Residue swaps in a minibinder against Listeria monocytogenes phospholipase C

The target is phospholipase C from Listeria monocytogenes serovar 1/2a.

Target sequence: WSADNPTNTDVNTHYWLFKQAEKILAKDVNHMRANLMNELKKFDKQIAQGIYDADHKNPYYDTSTFLSHFYNPDRDNTYLPGFANAKITGAKYFNQSVTDYREGKFDTAFYKLGLAIHYYTDISQPMHANNFTAISYPPGYHCAYENYVDTIKHNYQATEDMVAKRFCSDDVKDWLYENAKRAKADYPKIVNAKTKKSYLVGNSEWKKDTVEPTGARLRDSQQTLAGFLEFWSKKTNE

Starting binder sequence: MTEEELRAGARALYDLFRAYYEAGSDDPDAIRYYSARAERILEKYGATWEELLDGIDELSRER

Here is the predicted structure of the unmutated complex.
Amino acid sequence: WSADNPTNTDVNTHYWLFKQAEKILAKDVNHMRANLMNELKKFDKQIAQGIYDADHKNPYYDTSTFLSHFYNPDRDNTYLPGFANAKITGAKYFNQSVTDYREGKFDTAFYKLGLAIHYYTDISQPMHANNFTAISYPPGYHCAYENYVDTIKHNYQATEDMVAKRFCSDDVKDWLYENAKRAKADYPKIVNAKTKKSYLVGNSEWKKDTVEPTGARLRDSQQTLAGFLEFWSKKTNE
Amino acid sequence: MTEEELRAGARALYDLFRAYYEAGSDDPDAIRYYSARAERILEKYGATWEELLDGIDELSRER
């Protein structure tokens, strides 16, 4: 997904997903959610900065290669096996965020939550869940797809029937795995011989072919991120 | 394609990915350079992306 401005949702799908997840959590408020929602609002700037920095500065963006932003759940790796992937790196910043929160270091806790959100939502994107990078064939399709998503995502905002989706585990690595697994299931709908050929010849058929699976991915991603924030809140209060 | 040829293609693609990572550039000319070389590896070995990625995973398990 895009993250080209810290707070402009039009060019930042990671932050846009975070704002949708907040809307889903706000709908069905209990005491724990009420506290979480207040803290997410209070520290929104720190969260937004973490989301943004994951794509823009070392060590988070791997010197503009985004090596740690990919995770294929069937291979348990990124595009260089043996290197840190989005499951490992997302779990790292999630756990550090929880630690900082428990120590009363709230500015760094919510900044690291922003980092963790970025890695989690990257592997809700089908290309990231199958190690389809900027240099994968055809070149430019990864970026073109993410730019296209920026133009359509406003049609898939949180609705009143959306709920937080949860995974049955206390291990954040399992949450990252299950989230990536859902995204990878949609990869053949986004990247296939037909969509690649359409992109290469310069027509818009790949956009028409991908709009519905992209909408389903964005709706699912909002809901699993809402669950992930709830899971984080639970871990900070243990 | 033989298993030996597939392994050689996988090794070549891995080495290219490593060179890309070590270069650490978002320059459009650098992206085109690495993408063109990846395409040539696929053509040379008559392989799909998925076949060479599977080959890379296999090589990493064998060391």
């Amino acid at each position: 997904w895009s993250a080209d401005n810290p707070t402009n949702t039009d060019v930042n799908t990671h932050y846009w997903l975070f704002k949708q997840a907040e809307k889903i959590l706000a709908k069905d408020v209990n005491h724990m959610r009420a506290n979480l929602m207040n803290e997410l609002k209070k520290f929104d700037k720190q969260i937004a900065q973490g989301i943004y920095d994951a794509d823009h500065k070392n060590p988070y963006y791997d010197t503009s290669t985004f090596l740690s932003h990919f995770y294929n759940p069937d291979r348990d790796n990124t595009y260089l096996p043996g290197f840190a992937n989005a499951k490992i790196t997302g779990a790292k910043y999630f756990n550090q965020s929880v630690t900082d929160y428990r120590e009363g270091k709230f500015d760094t806790a919510f900044y690291k939550l922003g980092l963790a959100i970025h890695y989690y939502t990257d592997i809700s994107q089908p290309m990231h869940a199958n190690n389809f990078t900027a240099i994968s064939y055809p070149p430019g399709y990864h970026c073109a797809y993410e730019n296209y998503v920026d133009t359509i995502k406003h049609n898939y905002q949180a609705t009143e029937d959306m709920v937080a989706k949860r995974f049955c585990s206390d291990d954040v690595k399992d949450w990252l795995y299950e989230n990536a697994k859902r995204a990878k299931a949609d990869y053949p709908k986004i990247v296939n011989a037909k969509t690649k050929k359409s992109y290469l010849v310069g027509n818009s058929e790949w956009k028409k072919d991908t709009v519905e699976p992209t909408g389903a991915r964005l709706r699912d991603s909002q809901q699993t991120l809402a669950g992930f924030l709830e899971f984080w809140s639970k871990k900070t209060n243990e | 394609m033989t298993e030996e040829e597939l392994r050689a293609g996988a090794r070549a693609l891995y080495d290219l990915f490593r060179a890309y990572y070590e270069a650490g550039s978002d320059d459009p000319d650098a992206i085109r350079y690495y993408s063109a070389r990846a395409e040539r590896i696929l053509e040379k070995y008559g392989a799909t992306w998925e076949e060479l990625l599977d080959g890379i995973d296999e090589l990493s398990r064998e060391r």

All structures and effects on binding described here are computational predictions, not measurements.

Candidate 1 carries Y20V+G24Y+W49Y+D54W. In the starting binder, Tyr20 rests on target Thr65, Tyr79 and Ile135, Gly24 grazes Thr63 and Thr65, Trp49 meets Ser136 and Tyr137, and Asp54 forms a salt bridge with Arg75. Against the parent, meaning the best design so far, predicted binding is far weaker. The complex is not placed reliably, and no single swap can be blamed.

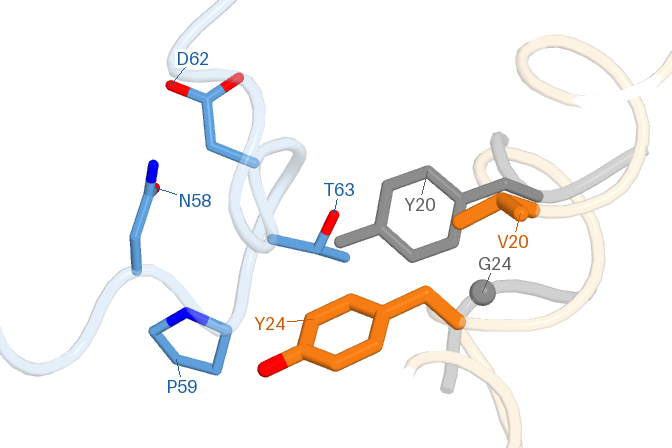
G24Y and Y20V near target Asn58, Pro59, Asp62 and Thr63, with the old binder laid onto the new pose (old side chains gray, new ones orange, target residues blue). In every panel, a dashed line is a polar contact in that particular model; the text follows the consensus of the predictions, so the two can differ.

Candidate 2 carries Y21K+L53Q. Binder Tyr21 lies against target Thr65, Leu67, Leu80 and Phe83, while binder Leu53 just reaches target Arg75. For this pair, the predicted verdict is neutral, and the parent stays. Lys21 keeps the old contacts except Thr65, and Gln53 hydrogen-bonds to Arg75. The hydrocarbon stem of lysine may stand in for much of the ring.

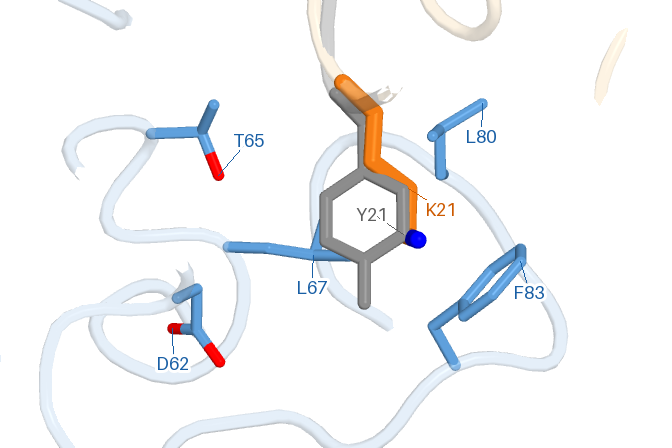
Y21K with target Asp62, Thr65, Leu67, Leu80 and Phe83.

Candidate 3, R18D, replaces an arginine that brushes target Leu80 and Phe83. Introducing it sharply lowers predicted affinity. No dependable binding mode emerges. Such light contacts do not explain the loss, though the reversed charge or a carboxylate beside nonpolar residues may contribute.

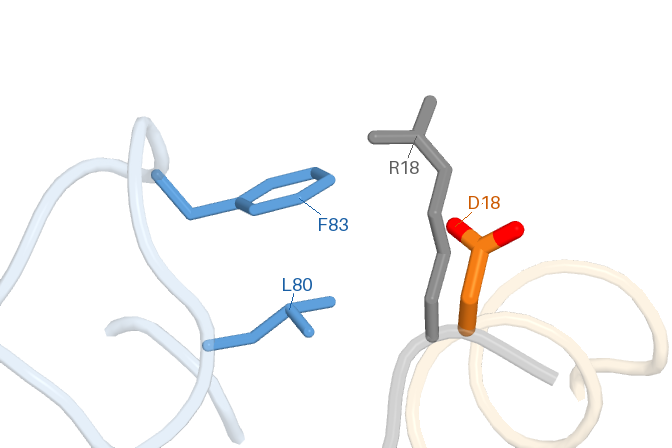
R18D with target Leu80 and Phe83.

Candidate 4, Y14L, replaces a tyrosine resting on target Leu80. It appears to have little effect on modelled binding and is not kept. Leu14 meets target Pro81 instead, suggesting that a smaller nonpolar side chain can serve here.

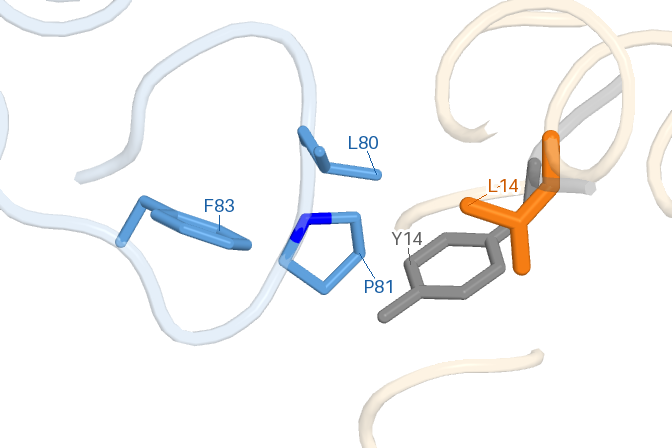
Y14L with target Leu80, Pro81 and Phe83.

Candidate 5, W49I, replaces the tryptophan lying against target Ser136 and Tyr137. Here the swap lowers predicted binding. The binder's placement becomes uncertain, perhaps because isoleucine cannot cover this target loop as the broad indole does.

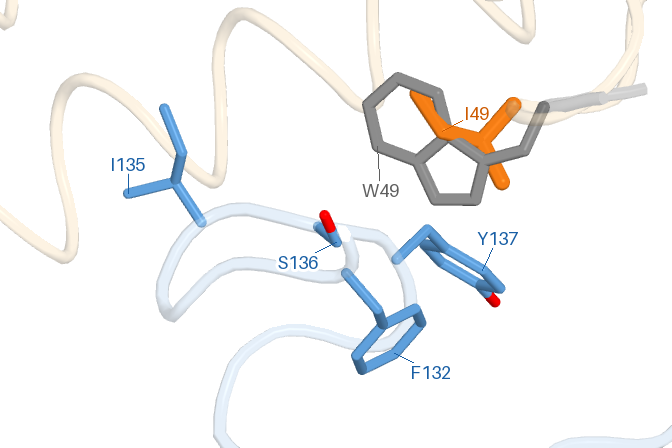
W49I with target Phe132, Ile135, Ser136 and Tyr137.

Candidate 6, F17Y, adds a hydroxyl to a first-helix ring that contacts target Tyr79, Leu80 and Ile135. The swap boosts predicted affinity and is carried forward. Tyr17 keeps the same partners, while binder Trp49 trades target Ser136 for Asn131. The contacts offer no clear reason for the gain.

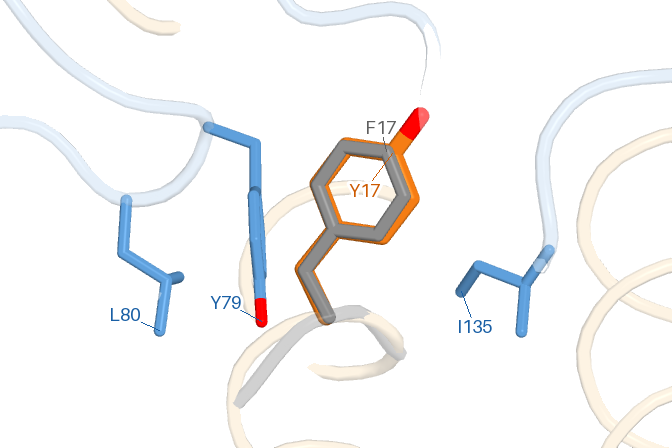
F17Y with target Tyr79, Leu80 and Ile135.

Candidate 7 carries D26N+D57Y. Binder loop residue Asp26 touches target Ser64, and Asp57, in the third helix, makes a salt bridge with target Arg75 and a hydrogen bond to Asn77. Relative to the parent, computed binding is stronger, and both swaps are kept. Asn26 stays on Ser64, Tyr57 lies against Arg75, and binder Tyr17 gains a hydrogen bond to target Thr133. An aromatic face on arginine may compensate for the lost charge pair, but neither swap is tested alone.

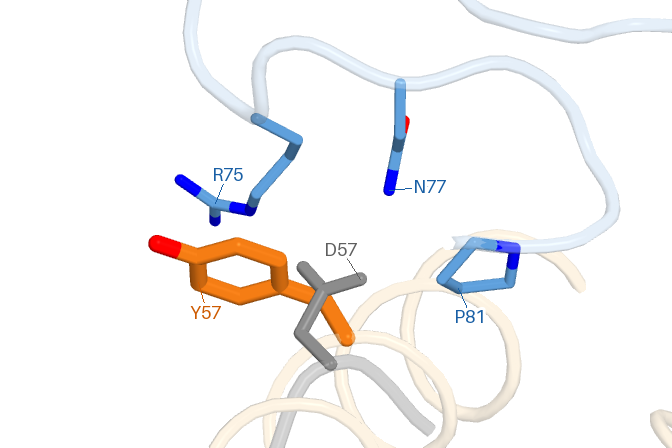
D57Y with target Arg75, Asn77 and Pro81.

Candidate 8, Y21F, removes the hydroxyl from the ring on target Thr65, Leu67, Leu80 and Phe83. The predicted verdict on binding is unfavorable. Phe21 retains those partners, but binder Tyr17 loses its bond to target Thr133. Given the earlier tolerance of lysine, position 21 may prefer a nonpolar body with a polar tip.

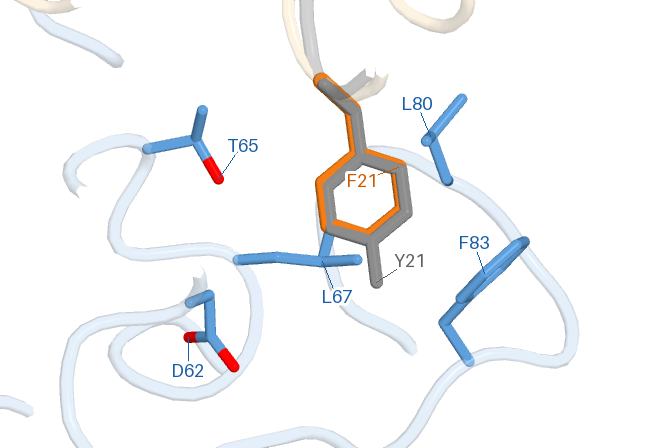
Y21F with target Asp62, Thr65, Leu67, Leu80 and Phe83.

Candidate 9 carries R18I+S35Q+A38Y+E50P. In the parent, Arg18 contacts target Leu80 and Phe83, Ser35 meets Pro139, Ala38 grazes Ile135, and Glu50 makes a hydrogen bond to Tyr187 and a salt bridge with Lys196. Introducing these swaps greatly lowers expected affinity. The pose is too uncertain to interpret. Proline removes the carboxylate and could distort the third helix, although the other swaps may share the blame.

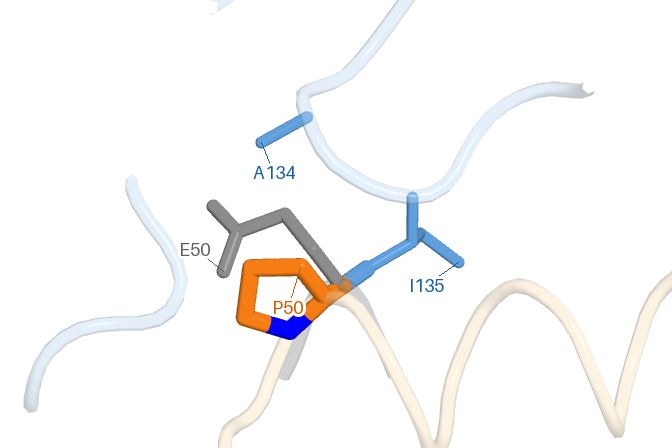
E50P with target Ala134 and Ile135, the old binder laid onto the new pose.

Candidate 10 is L53Q alone, at a leucine that now touches target Asn131. It appears to improve modelled binding and becomes the parent. Gln53 only skims target Tyr79, while binder Trp49 gains target Asn131 and Phe132 and binder Tyr17 loses Thr133. The benefit may therefore be indirect, through better seating of the tryptophan.

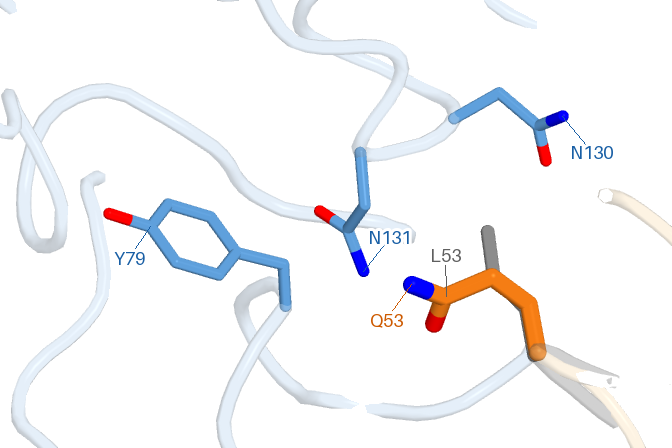
L53Q with target Tyr79, Asn130 and Asn131.

Candidate 11, Y17L, replaces the ring on target Tyr79, Leu80 and Ile135. Here predicted binding holds steady, and the parent keeps tyrosine. Leu17 reaches the same residues, so nonpolar bulk seems sufficient in this background.

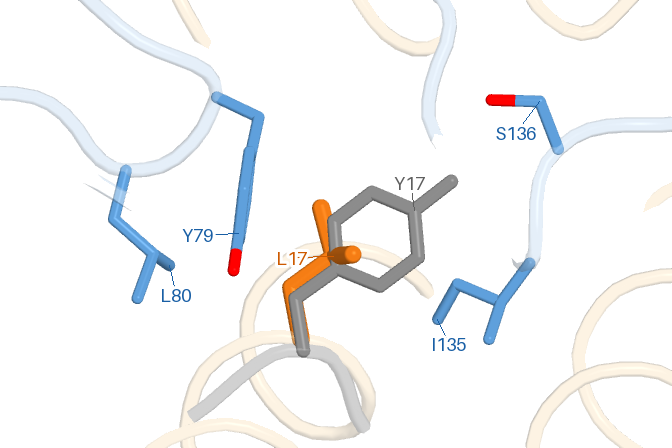
Y17L with target Tyr79, Leu80, Ile135 and Ser136.

Candidate 12 carries Y20I+N26Y. Binder Tyr20 sits on target Thr65 and Ile135, and binder Asn26 on target Ser64. The pair compromises predicted affinity. Ile20 keeps only Ile135, while Tyr26 touches Ser64 and Thr65 and hydrogen-bonds to Ser64 through its backbone. Loss of the ring at position 20 is a plausible cause, though it is not isolated.

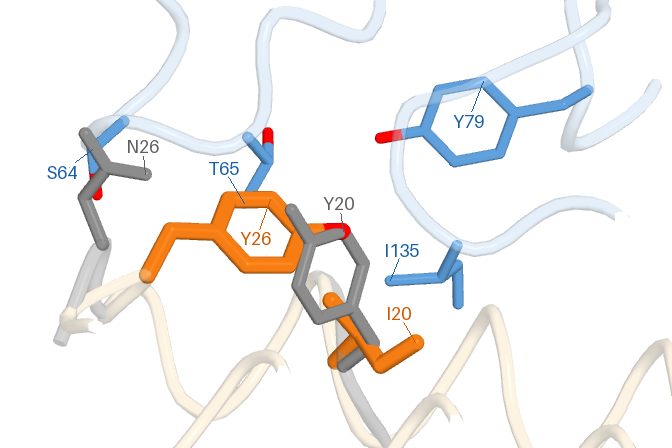
Y20I and N26Y with target Ser64, Thr65, Tyr79 and Ile135.

Candidate 13, E50V, replaces the third-helix glutamate bonded to target Tyr187 and Lys196. Compared with the parent, predicted binding is much weaker. Val50 makes no lasting contact with the target. Valine can neither accept a side-chain hydrogen bond nor pair with lysine, which points to Glu50 as a polar anchor.

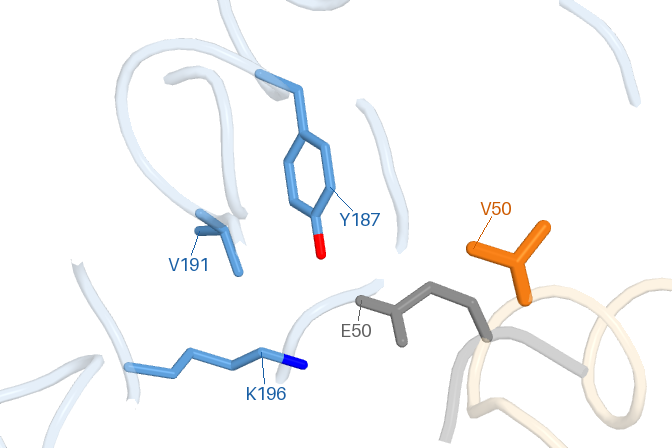
E50V with target Tyr187, Val191 and Lys196.

Candidate 14, Y20W+E50D, changes the tyrosine on target Thr65 and Ile135 and the glutamate on target Tyr187 and Lys196. For this combination, the computed verdict is strongly unfavorable. Trp20 adds target Tyr79 and Thr133, but Asp50 loses the hydrogen bond and salt bridge and merely grazes target Asn130 and Tyr187. Aspartate keeps the charge yet is probably too short to use it.

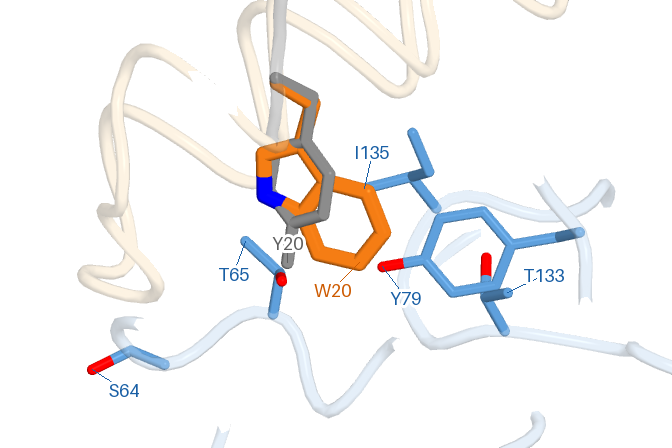
Y20W with target Ser64, Thr65, Tyr79, Thr133 and Ile135.

Candidate 15 carries Y20W+Y21K+D27S+E39A. In the parent, Tyr20 touches target Thr65 and Ile135, Tyr21 covers Thr65, Leu67, Leu80 and Phe83, Asp27 has no stable partner, and Glu39 meets Tyr137. Introducing the set raises predicted affinity, and all four swaps are kept. Trp20 again adds target Tyr79 and Thr133, Lys21 holds Leu67 and Phe83, Ser27 remains free, and Ala39 still meets Tyr137. Binder Gln53 also gains a hydrogen bond to the backbone of target Tyr79. The wider indole may help, although credit cannot be assigned. Its presence here suggests that E50D drives the loss in candidate 14.

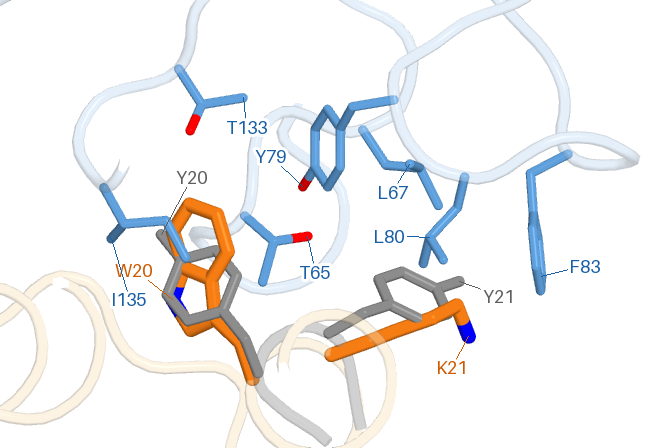
Y20W and Y21K with target Thr65, Leu67, Tyr79, Leu80, Phe83, Thr133 and Ile135.

Candidate 16, W20F, replaces the indole spanning target Thr65, Tyr79, Thr133 and Ile135. It appears to impair modelled binding. Phe20 loses Tyr79 and Thr133, consistent with a larger ring system better bridging these target loops.

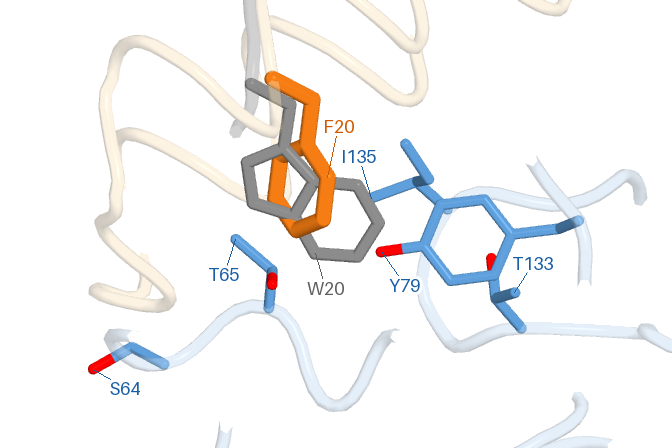
W20F with target Ser64, Thr65, Tyr79, Thr133 and Ile135.

Candidate 17 applies Y17L to the current parent, whose Tyr17 still lies on target Tyr79, Leu80 and Ile135. Here the swap leaves predicted binding about the same and is not kept. Leucine preserves these contacts, again suggesting that neither the ring nor the hydroxyl is essential.

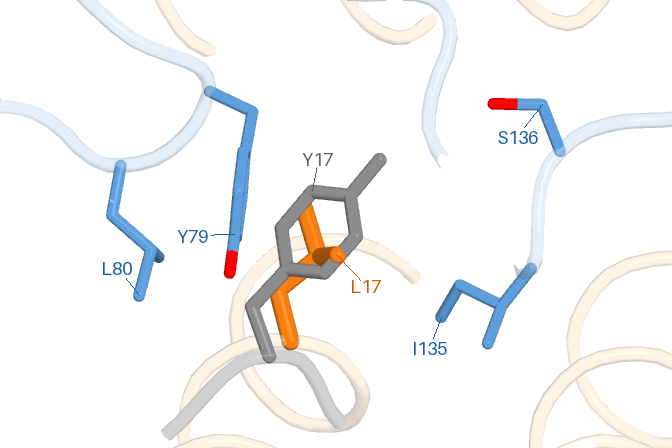
Y17L with target Tyr79, Leu80, Ile135 and Ser136.

The best design overall is candidate 15, which differs from the start by F17Y+Y20W+Y21K+D26N+D27S+E39A+L53Q+D57Y. Its interface is modelled with confidence, and its predicted binding is far better than that of the starting binder.

Final binder sequence: MTEEELRAGARALYDLYRAWKEAGSNSPDAIRYYSARAARILEKYGATWEELQDGIYELSRER

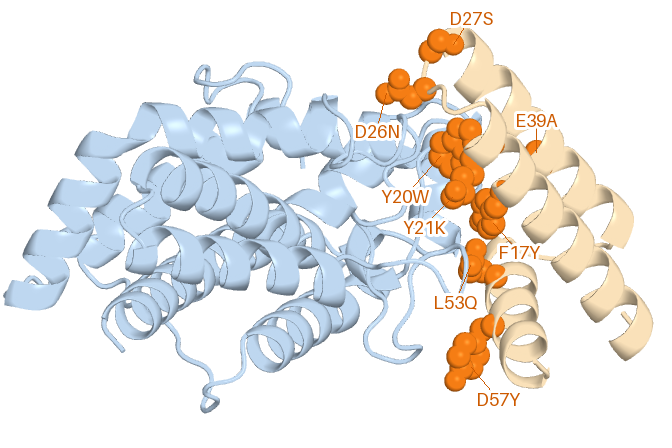
The final complex, with the target pale blue, the binder pale orange and side chains that differ from the start as orange spheres.

The predictions favor a first helix that covers the target's largely nonpolar loop residues Leu67, Tyr79, Leu80, Phe83 and Ile135. Binder position 20 prefers tryptophan to phenylalanine, position 17 takes tyrosine or leucine, and position 21 suits a long side chain with a polar tip, such as lysine or tyrosine. Arg18 is worth retaining despite its modest contacts, whereas position 14 tolerates leucine.

On the binder's third helix, they favor Trp49 against the target loop from Asn131 to Ser136, Glu50 reaching target Tyr187 and Lys196, and Gln53 beside target Tyr79. Binder Asp54 and Tyr57 both engage target Arg75, though their separate contributions are untested. The swaps to avoid, by these predictions, are those that shorten or neutralize Glu50, put aspartate at position 18, shrink Trp20 or Trp49, or leave position 21 with a purely nonpolar ring.